Biochemist: The target is the bacterial addiction module toxin RelE: MRAVFIESSEFTEWVRDYLPDESYAALQRELMADPEKGTPMPGCGGLRKVRTPDPRRGKGKRGGARVIYLHVPDVNQFFLLDVFGKDEKDDLSPQEKRILATLADQLKRRARSTAPRRKGGRSKP

The starting nanobody is: QLQLVESGGGLVQAGGSMRLSCAASRNIKDYKLGWHRQAPGKQRELVAKIFGGKATYADSVKGRFTISRDNTKNTVYLQMNSLKVEDTAVYYCAAKPPGAIFTYWGQGTQVTVSS

Predicted structure:
Amino acid sequence: MRAVFIESSEFTEWVRDYLPDESYAALQRELMADPEKGTPMPGCGGLRKVRTPDPRRGKGKRGGARVIYLHVPDVNQFFLLDVFGKDEKDDLSPQEKRILATLADQLKRRARSTAPRRKGGRSKP
Amino acid sequence: QLQLVESGGGLVQAGGSMRLSCAASRNIKDYKLGWHRQAPGKQRELVAKIFGGKATYADSVKGRFTISRDNTKNTVYLQMNSLKVEDTAVYYCAAKPPGAIFTYWGQGTQVTVSS
């Protein structure tokens, strides 16, 4: 199944402040090859945080960013949800984590609603 | 939960100036901050954003508008100079914590520029 990348409006607004086009394309290729590359965010409903590739490879530059994404394996969809710098702390409150978990659940349901329906059966999550 | 309250909007003649303020209910030091606007019949659009000392502006407002912040007052400002009728819109304050994904929005303040 082909990968689909869907940007949130927040990601679209900020992505160019963190990722040159080449780095963004490289990130998409890496996620296609390894959808679980990012580290799970505890309590956030399956969201993952991944470091972006450095196009200069091996330099360890400040140009590295973090991207928050959700992968829905059943339909091979990637939601690109946030981008921020490696020095920016994402100290989310428990309430904010609950909001993220609710959002992740909504995105999973929306993505799966476009999948072919199974005949007469109950799906396992 | 963060609350944002805009103020300072109103009626102004073309060529005039106006400053919008947005008061946040808690510390916004490390937040991405911005102003958006929505004119009648149009989609909401970015006007200005600021993070890490870097401000970015829509082409239509460059050189006329200035976004700034006062972290001691948890307040974001939009200074609007050389106003045009085309700047008429509801202006919304936006604040986004790192890693939160979602954006907090104010209620909006109307700016009306008369010729």
């Amino acid at each position: 199944m082909r990968a689909v990348f869907i940007e949130s409006s927040e990601f679209t607004e900020w992505v160019r402040d963190y990722l040159p086009d080449e780095s963004y394309a490289a990130l998409q290729r890496e996620l296609m090859a390894d959808p679980e590359k990012g580290t799970p965010m505890p309590g956030c409903g399956g969201l993952r945080k991944v470091r972006t590739p450095d196009p200069r490879r091996g330099k360890g530059k400040r140009g590295g960013a973090r991207v928050i994404y959700l992968h829905v394996p059943d339909v091979n969809q990637f939601f690109l949800l946030d981008v921020f710098g490696k020095d920016e702390k994402d100290d989310l409150s428990p309430q904010e984590k609950r909001i993220l978990a609710t959002l992740a659940d909504q995105l999973k349901r929306r993505a799966r609603s476009t999948a072919p329906r199974r005949k007469g059966g109950r799906s396992k999550p | 939960q963060l609350q944002l309250v805009e103020s300072g909007g109103g009626l102004v003649q073309a060529g005039g100036s106006m400053r919008l303020s947005c008061a946040a209910s808690r510390n916004i030091k490390d937040y991405k901050l911005g102003w958006h606007r929505q004119a009648p019949g149009k989609q909401r659009e970015l006007v200005a954003k600021i993070f890490g000392g870097k401000a970015t502006y829509a082409d239509s407002v460059k050189g006329r508008f200035t976004i700034s912040r006062d972290n001691t007052k948890n307040t974001v400002y939009l200074q609007m100079n050389s106003l045009k009728v085309e700047d008429t819109a509801v202006y919304y304050c936006a604040a986004k914590p790192p890693g939160a994904i979602f954006t907090y929005w104010g209620q909006g303040t109307q700016v009306t520029v008369s010729s």

Structural biologist: All structures and outcomes here are computed predictions, with no experimental measurement behind them.

Biochemist: The first trial is K96->T, in the binder's CDR3. What happens?

Structural biologist: It is predicted to bind far worse. Lysine rests against target E10 and forms a salt bridge with target D82. Threonine is short and neutral, probably a poor match for those acids, and the variant has no reliable pose.

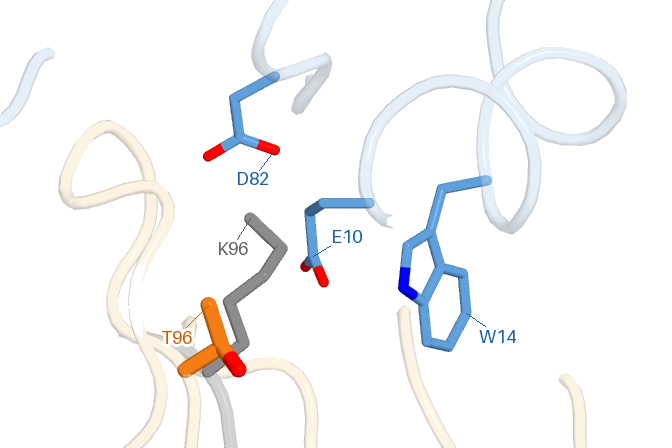
K96->T near target E10, W14 and D82, with the old side chain gray, the new one orange and target residues blue. These views use one predicted model apiece and draw its polar contacts as dashes; the text goes by what most predictions agree on, which may be fewer bonds.

Biochemist: What about K96->R with P98->W, both in CDR3?

Structural biologist: The pair comes out far behind in the prediction. Arginine keeps lysine's contacts. Tryptophan trades proline's contact with target K89 for target M41, K49, E88, D90 and L92, while binder I101 loses target I68. The bulky ring may displace the loop, though neither replacement is tested alone.

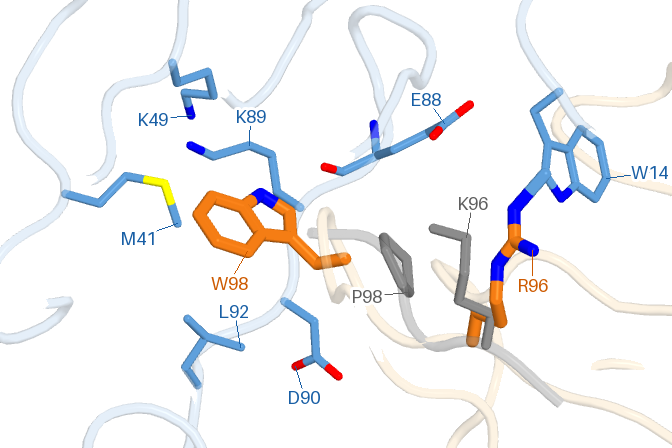
P98->W and K96->R with target W14, M41, K49, E88, K89, D90 and L92.

Biochemist: And R26->K in CDR1, with P98->Y?

Structural biologist: By the model, that is much less likely to bind. Arginine's salt bridge to target E96 disappears, and lysine finds no lasting partner. Tyrosine keeps target K89 and adds I68 and L92. The lost bridge, the larger ring or both could be responsible.

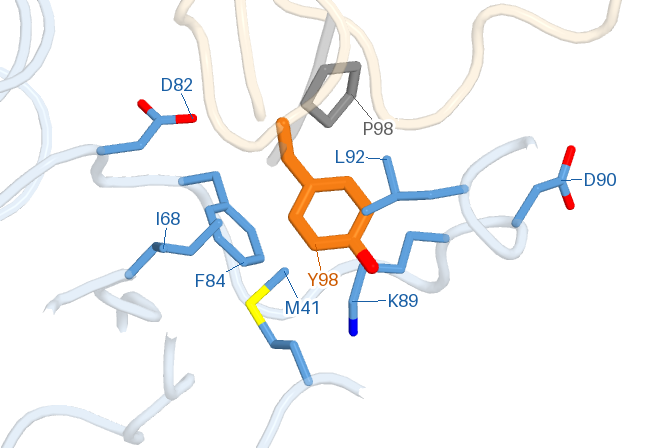
P98->Y among target residues including I68, K89 and L92.

Biochemist: How does Y104->R fare, at the end of CDR3?

Structural biologist: It is inferior by the score. Tyrosine hydrogen-bonds to target E96, on a helix. Arginine could in principle pair with that acid, but it makes no persistent contact, so opposite charge alone seems insufficient.

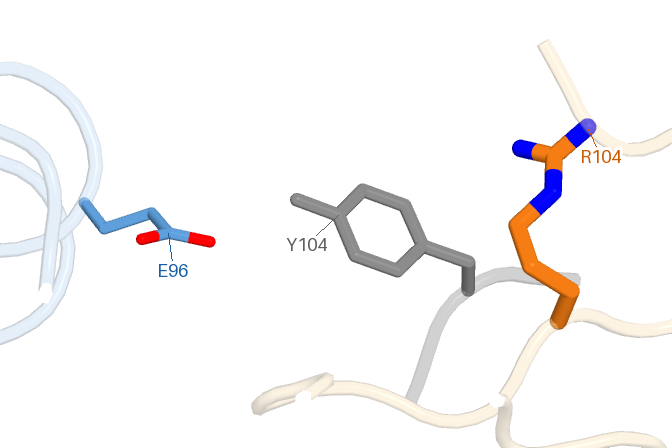
Y104->R beside target E96.

Biochemist: What does K49->I do in the binder's CDR2?

Structural biologist: It is predicted to destabilize the complex severely. Lysine grips a target helix, hydrogen-bonding to the E13 backbone, lying against W14 and pairing with D17. Isoleucine's side chain cannot supply those polar bonds, and no dependable binding arrangement emerges.

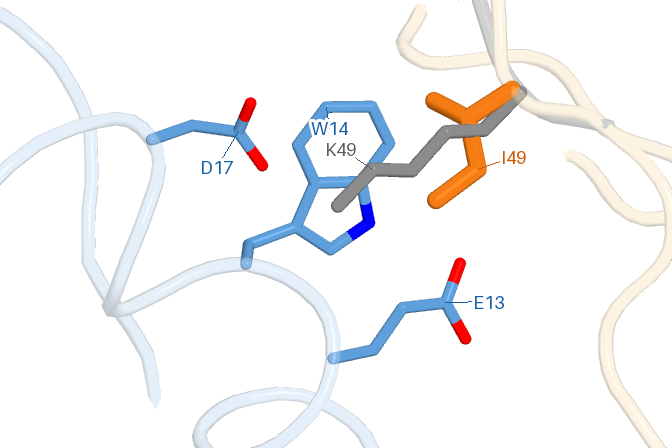
K49->I laid onto the incumbent's pose, near target E13, W14 and D17.

Biochemist: And a polar residue there, K49->N?

Structural biologist: This too is predicted to bind far worse, and its placement is uncertain. Asparagine can donate hydrogen bonds, but lacks the length and charge that presumably let lysine engage target E13 and D17 together.

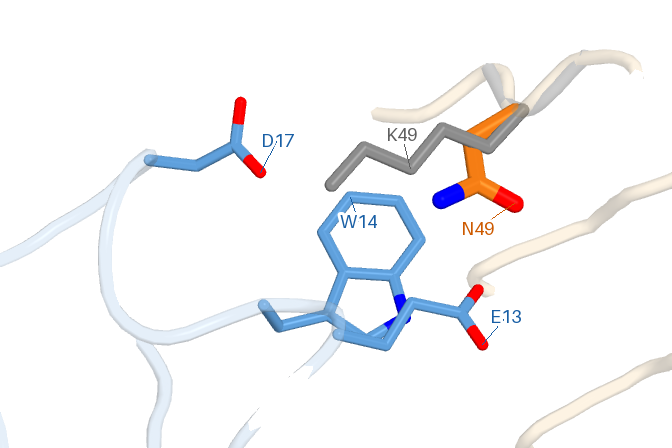
K49->N laid onto the incumbent's pose, near target E13, W14 and D17.

Biochemist: What comes of K32->F in CDR1 with G99->M in CDR3?

Structural biologist: The design falls far behind in the prediction. Binder K32 lies against target W14 and Y18 and hydrogen-bonds to the V83 backbone, while the glycine's backbone bonds to target D82. The variant cannot be placed with confidence. Removing the amine or crowding the loop could each explain that.

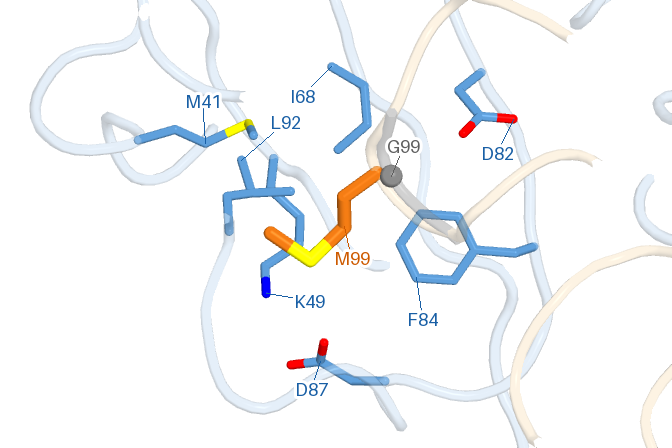
G99->M amid target residues including I68, D82, F84 and L92.

Biochemist: How about G53->D in CDR2 with I101->T in CDR3?

Structural biologist: This is predicted to bind better and becomes the incumbent, carrying both replacements forward. Binder position 53 has no stable target contact before or after. Threonine retains isoleucine's packing against target I68, L81 and L100, gives up L103, and adds packing and a backbone hydrogen bond to D82. Binder K32 also gains a salt bridge to target E88. A smaller side chain may let CDR3 settle differently, but the credit cannot be divided between the replacements.

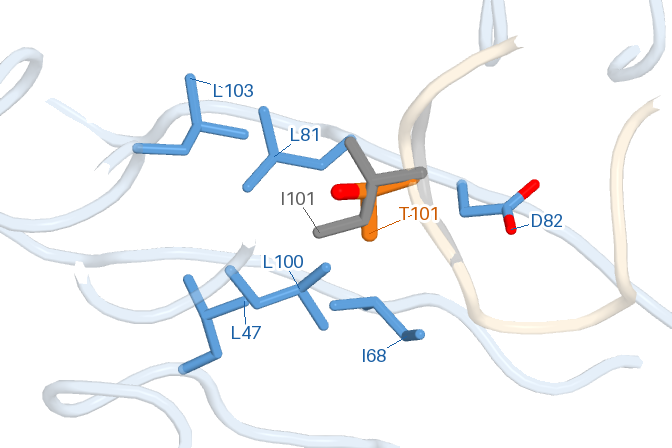
I101->T with target L47, I68, L81, D82, L100 and L103.

Biochemist: On that incumbent, what do K96->Q and P98->I do?

Structural biologist: They make binding less likely, by the model. Glutamine stays against target E10 but turns the D82 salt bridge into a hydrogen bond. Isoleucine touches target F84 and E88 in place of K89. Binder K32 shifts its bridge from target E88 to D82 and leaves Y18, and binder A100 loses a backbone bond to D82. That reshuffled polar network may be the cost.

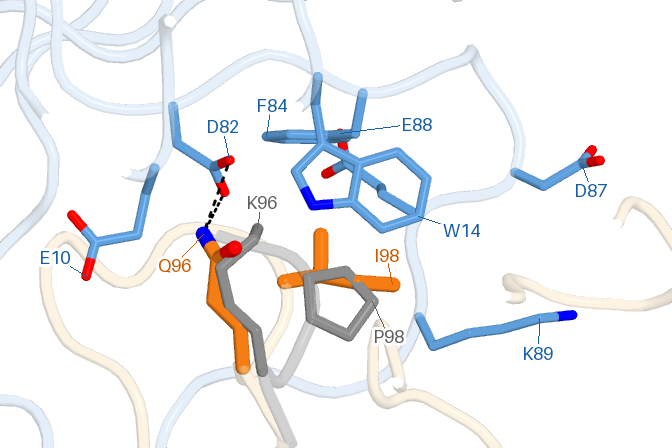
P98->I and K96->Q near target E10, D82, F84, E88 and K89.

Biochemist: And T101->V by itself?

Structural biologist: The prediction is about level, so threonine stays. Valine has a similar shape and keeps target I68, L81 and L100 and the backbone bond to D82, losing only the packing against D82. Threonine's hydroxyl therefore looks dispensable in this largely hydrophobic patch.

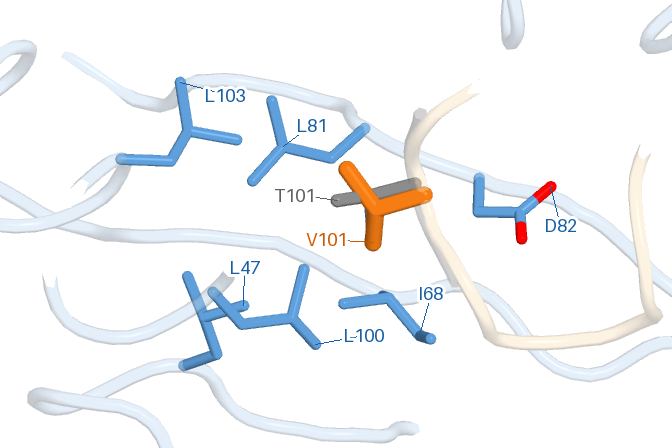
T101->V with target L47, I68, L81, D82, L100 and L103.

Biochemist: What about K32->R together with F102->V in CDR3?

Structural biologist: That is far inferior by the score. Arginine keeps contact with target W14, Y18 and V83, but bridges to E10 and D82 instead of E88. Valine touches target E96, I99 and L100 as phenylalanine does, with less surface to offer. Binder G99 and A100 lose their backbone bonds to target D82, and binder T101 loses target L81. Arginine may compete with CDR3 for D82, or valine may support the loop poorly.

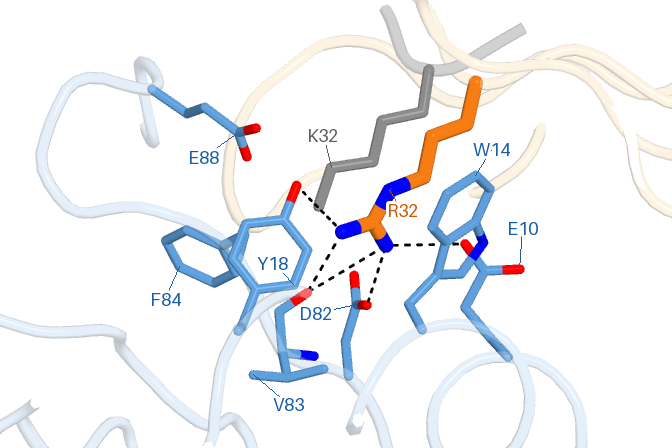
K32->R with target E10, W14, Y18, D82, V83, F84 and E88.

Biochemist: How does P98->S fare?

Structural biologist: It comes out ahead in the prediction and joins the incumbent. Where proline leans on target K89, serine sits against F84 and hydrogen-bonds to E88, although binder T101 loses its contacts with target D82. A small hydrogen-bond donor plausibly suits the acidic loop residue without crowding its neighbors.

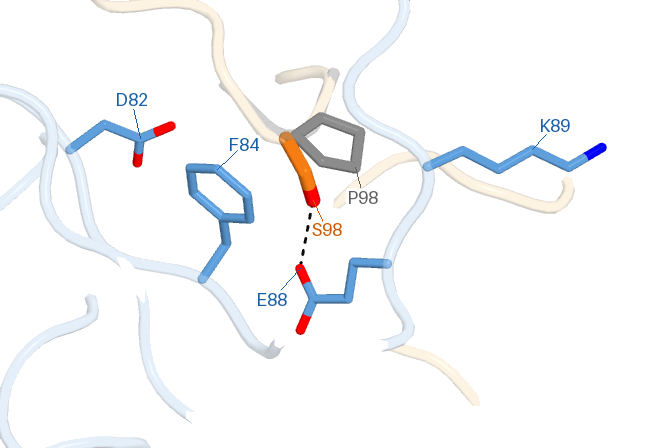
P98->S beside target D82, F84, E88 and K89.

Biochemist: What happens with L33->V in CDR1 plus K96->L?

Structural biologist: Predicted binding is worse. Binder position 33 goes from no regular contact to just grazing target W14. Leucine at 96 preserves packing against target E10 but cannot pair with D82, and binder K32 loses its hydrogen bond to target Y18. New backbone bonds from binder T101 and T103, to target D82 and E10 respectively, apparently do not compensate.

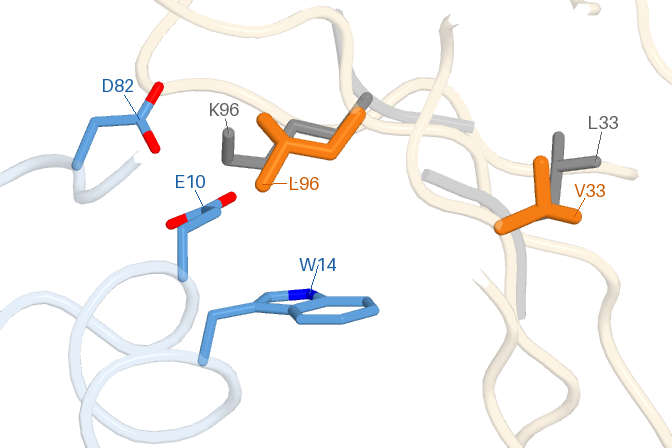
K96->L and L33->V near target E10, W14 and D82.

Biochemist: And K96->L with T101->A?

Structural biologist: It roughly ties by the score, so the incumbent stands. Leucine again loses the salt bridge. Alanine keeps target L81, drops I68 and L100, and gains a backbone bond to D82. This time binder K32 also bridges to D82, perhaps standing in for the missing charge. So binder K96 is replaceable in at least this setting.

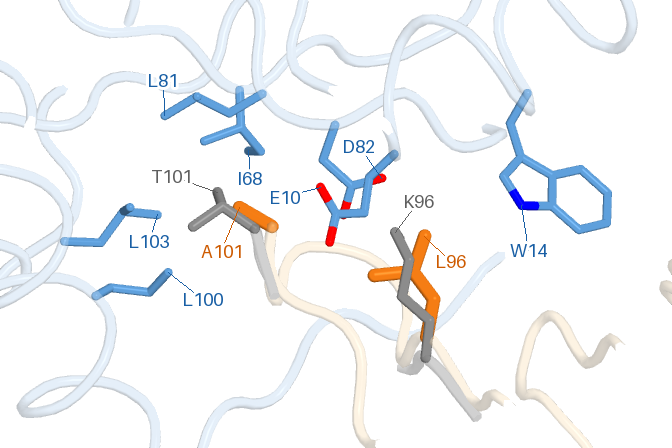
T101->A and K96->L with target E10, I68, L81, D82 and L100.

Biochemist: What does F51->I do in CDR2?

Structural biologist: It is predicted to destabilize the complex. Isoleucine still touches target W14 and E88, but binder K32 loses its hydrogen bond to target Y18 and switches its bridge from E88 to D82. The flat aromatic ring may fit W14 better and help organize the surroundings of that lysine.

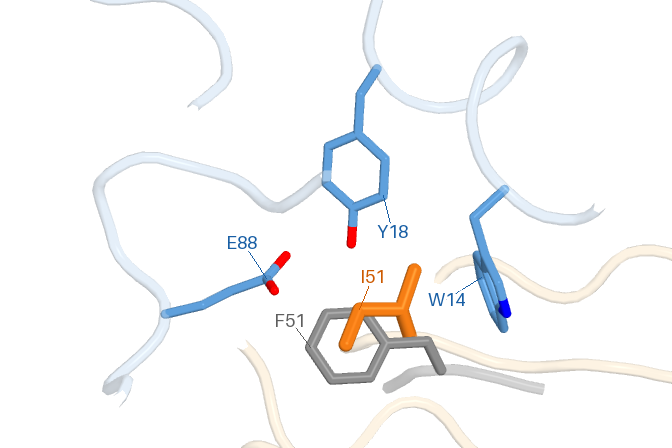
F51->I beside target W14, Y18 and E88.

Biochemist: And F51->I combined with A100->M in CDR3?

Structural biologist: That lands far behind the incumbent in the prediction. Alanine only brushes target D82, L92 and L100, whereas methionine presses against L92, E96 and L100. Isoleucine keeps target W14 and E88, but binder L46 loses target E13, binder K54 loses its bridge to target D17, and the hydrogen bond to target Y18 goes again. Since F51->I alone costs less, methionine seems to add harm, possibly by shifting the whole binder.

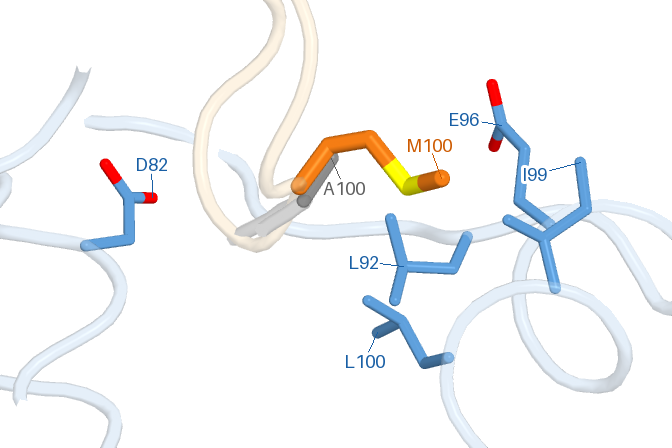
A100->M with target D82, L92, E96, I99 and L100.

Biochemist: What about K49->R in the binder?

Structural biologist: By the model, it is less likely to bind. Arginine preserves the packing against target E13 and W14 and the salt bridge to D17, but loses the hydrogen bond to the E13 backbone. Charge seems to be only part of the requirement, with lysine's compact tip probably fitting better.

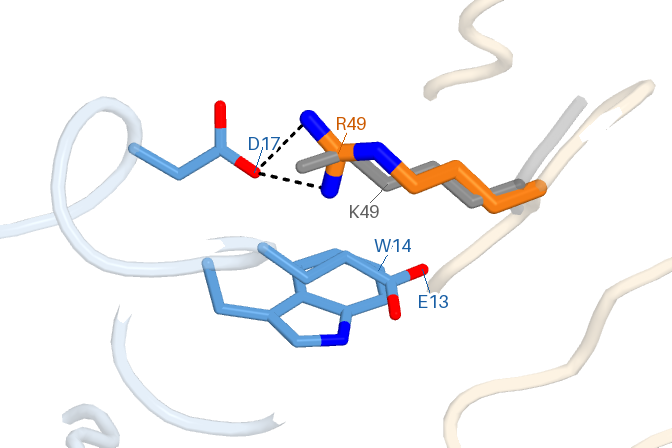
K49->R beside target E13, W14 and D17.

Biochemist: Which design is best overall?

Structural biologist: The one carrying G53->D, P98->S and I101->T. It is predicted to bind far better than the start, with a confidently modelled interface.

Its sequence is: QLQLVESGGGLVQAGGSMRLSCAASRNIKDYKLGWHRQAPGKQRELVAKIFGDKATYADSVKGRFTISRDNTKNTVYLQMNSLKVEDTAVYYCAAKPSGATFTYWGQGTQVTVSS

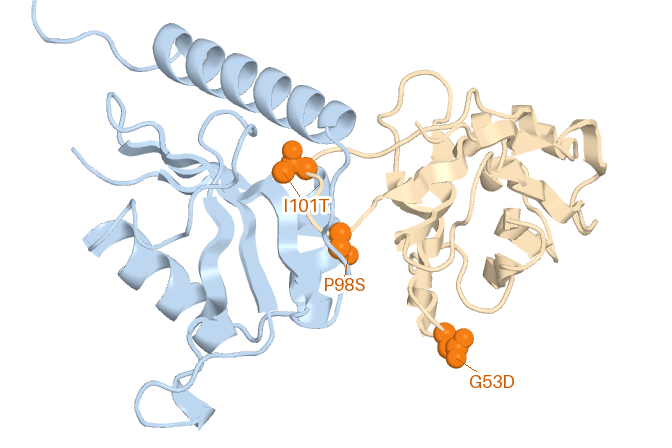
The whole final complex, with the target pale blue, the binder pale orange and side chains that differ from the start as orange spheres.

Biochemist: So what does this target want from a binder?

Structural biologist: The predictions favor well-placed lysines facing its acidic surface. Binder K49 is the clearest case, engaging target E13, W14 and D17, where even arginine falls short. Binder K54 also pairs with D17, K32 with E88, and K96 with D82, though K96 can be exchanged in a variant where K32 takes over its partner. Binder D30 offers the opposite charge to target K89.

They also favor an aromatic ring at binder 51 against target W14, a small polar serine at 98 by target E88, and tyrosine at 104 bonding to target E96. Threonine or valine at binder 101, alongside F102, covers the target's hydrophobic patch of I68, L81, I99 and L100. Binder G99 and T103 bond to target D82 and E10, and framework H36 and L46 meet target E13.

The predictions argue against neutral residues at binder 49, and against bulky ones at 98 through 100, although the latter evidence comes from paired replacements. Extra contacts from a larger side chain do not ensure better predicted binding, particularly when existing polar bonds are lost along the way.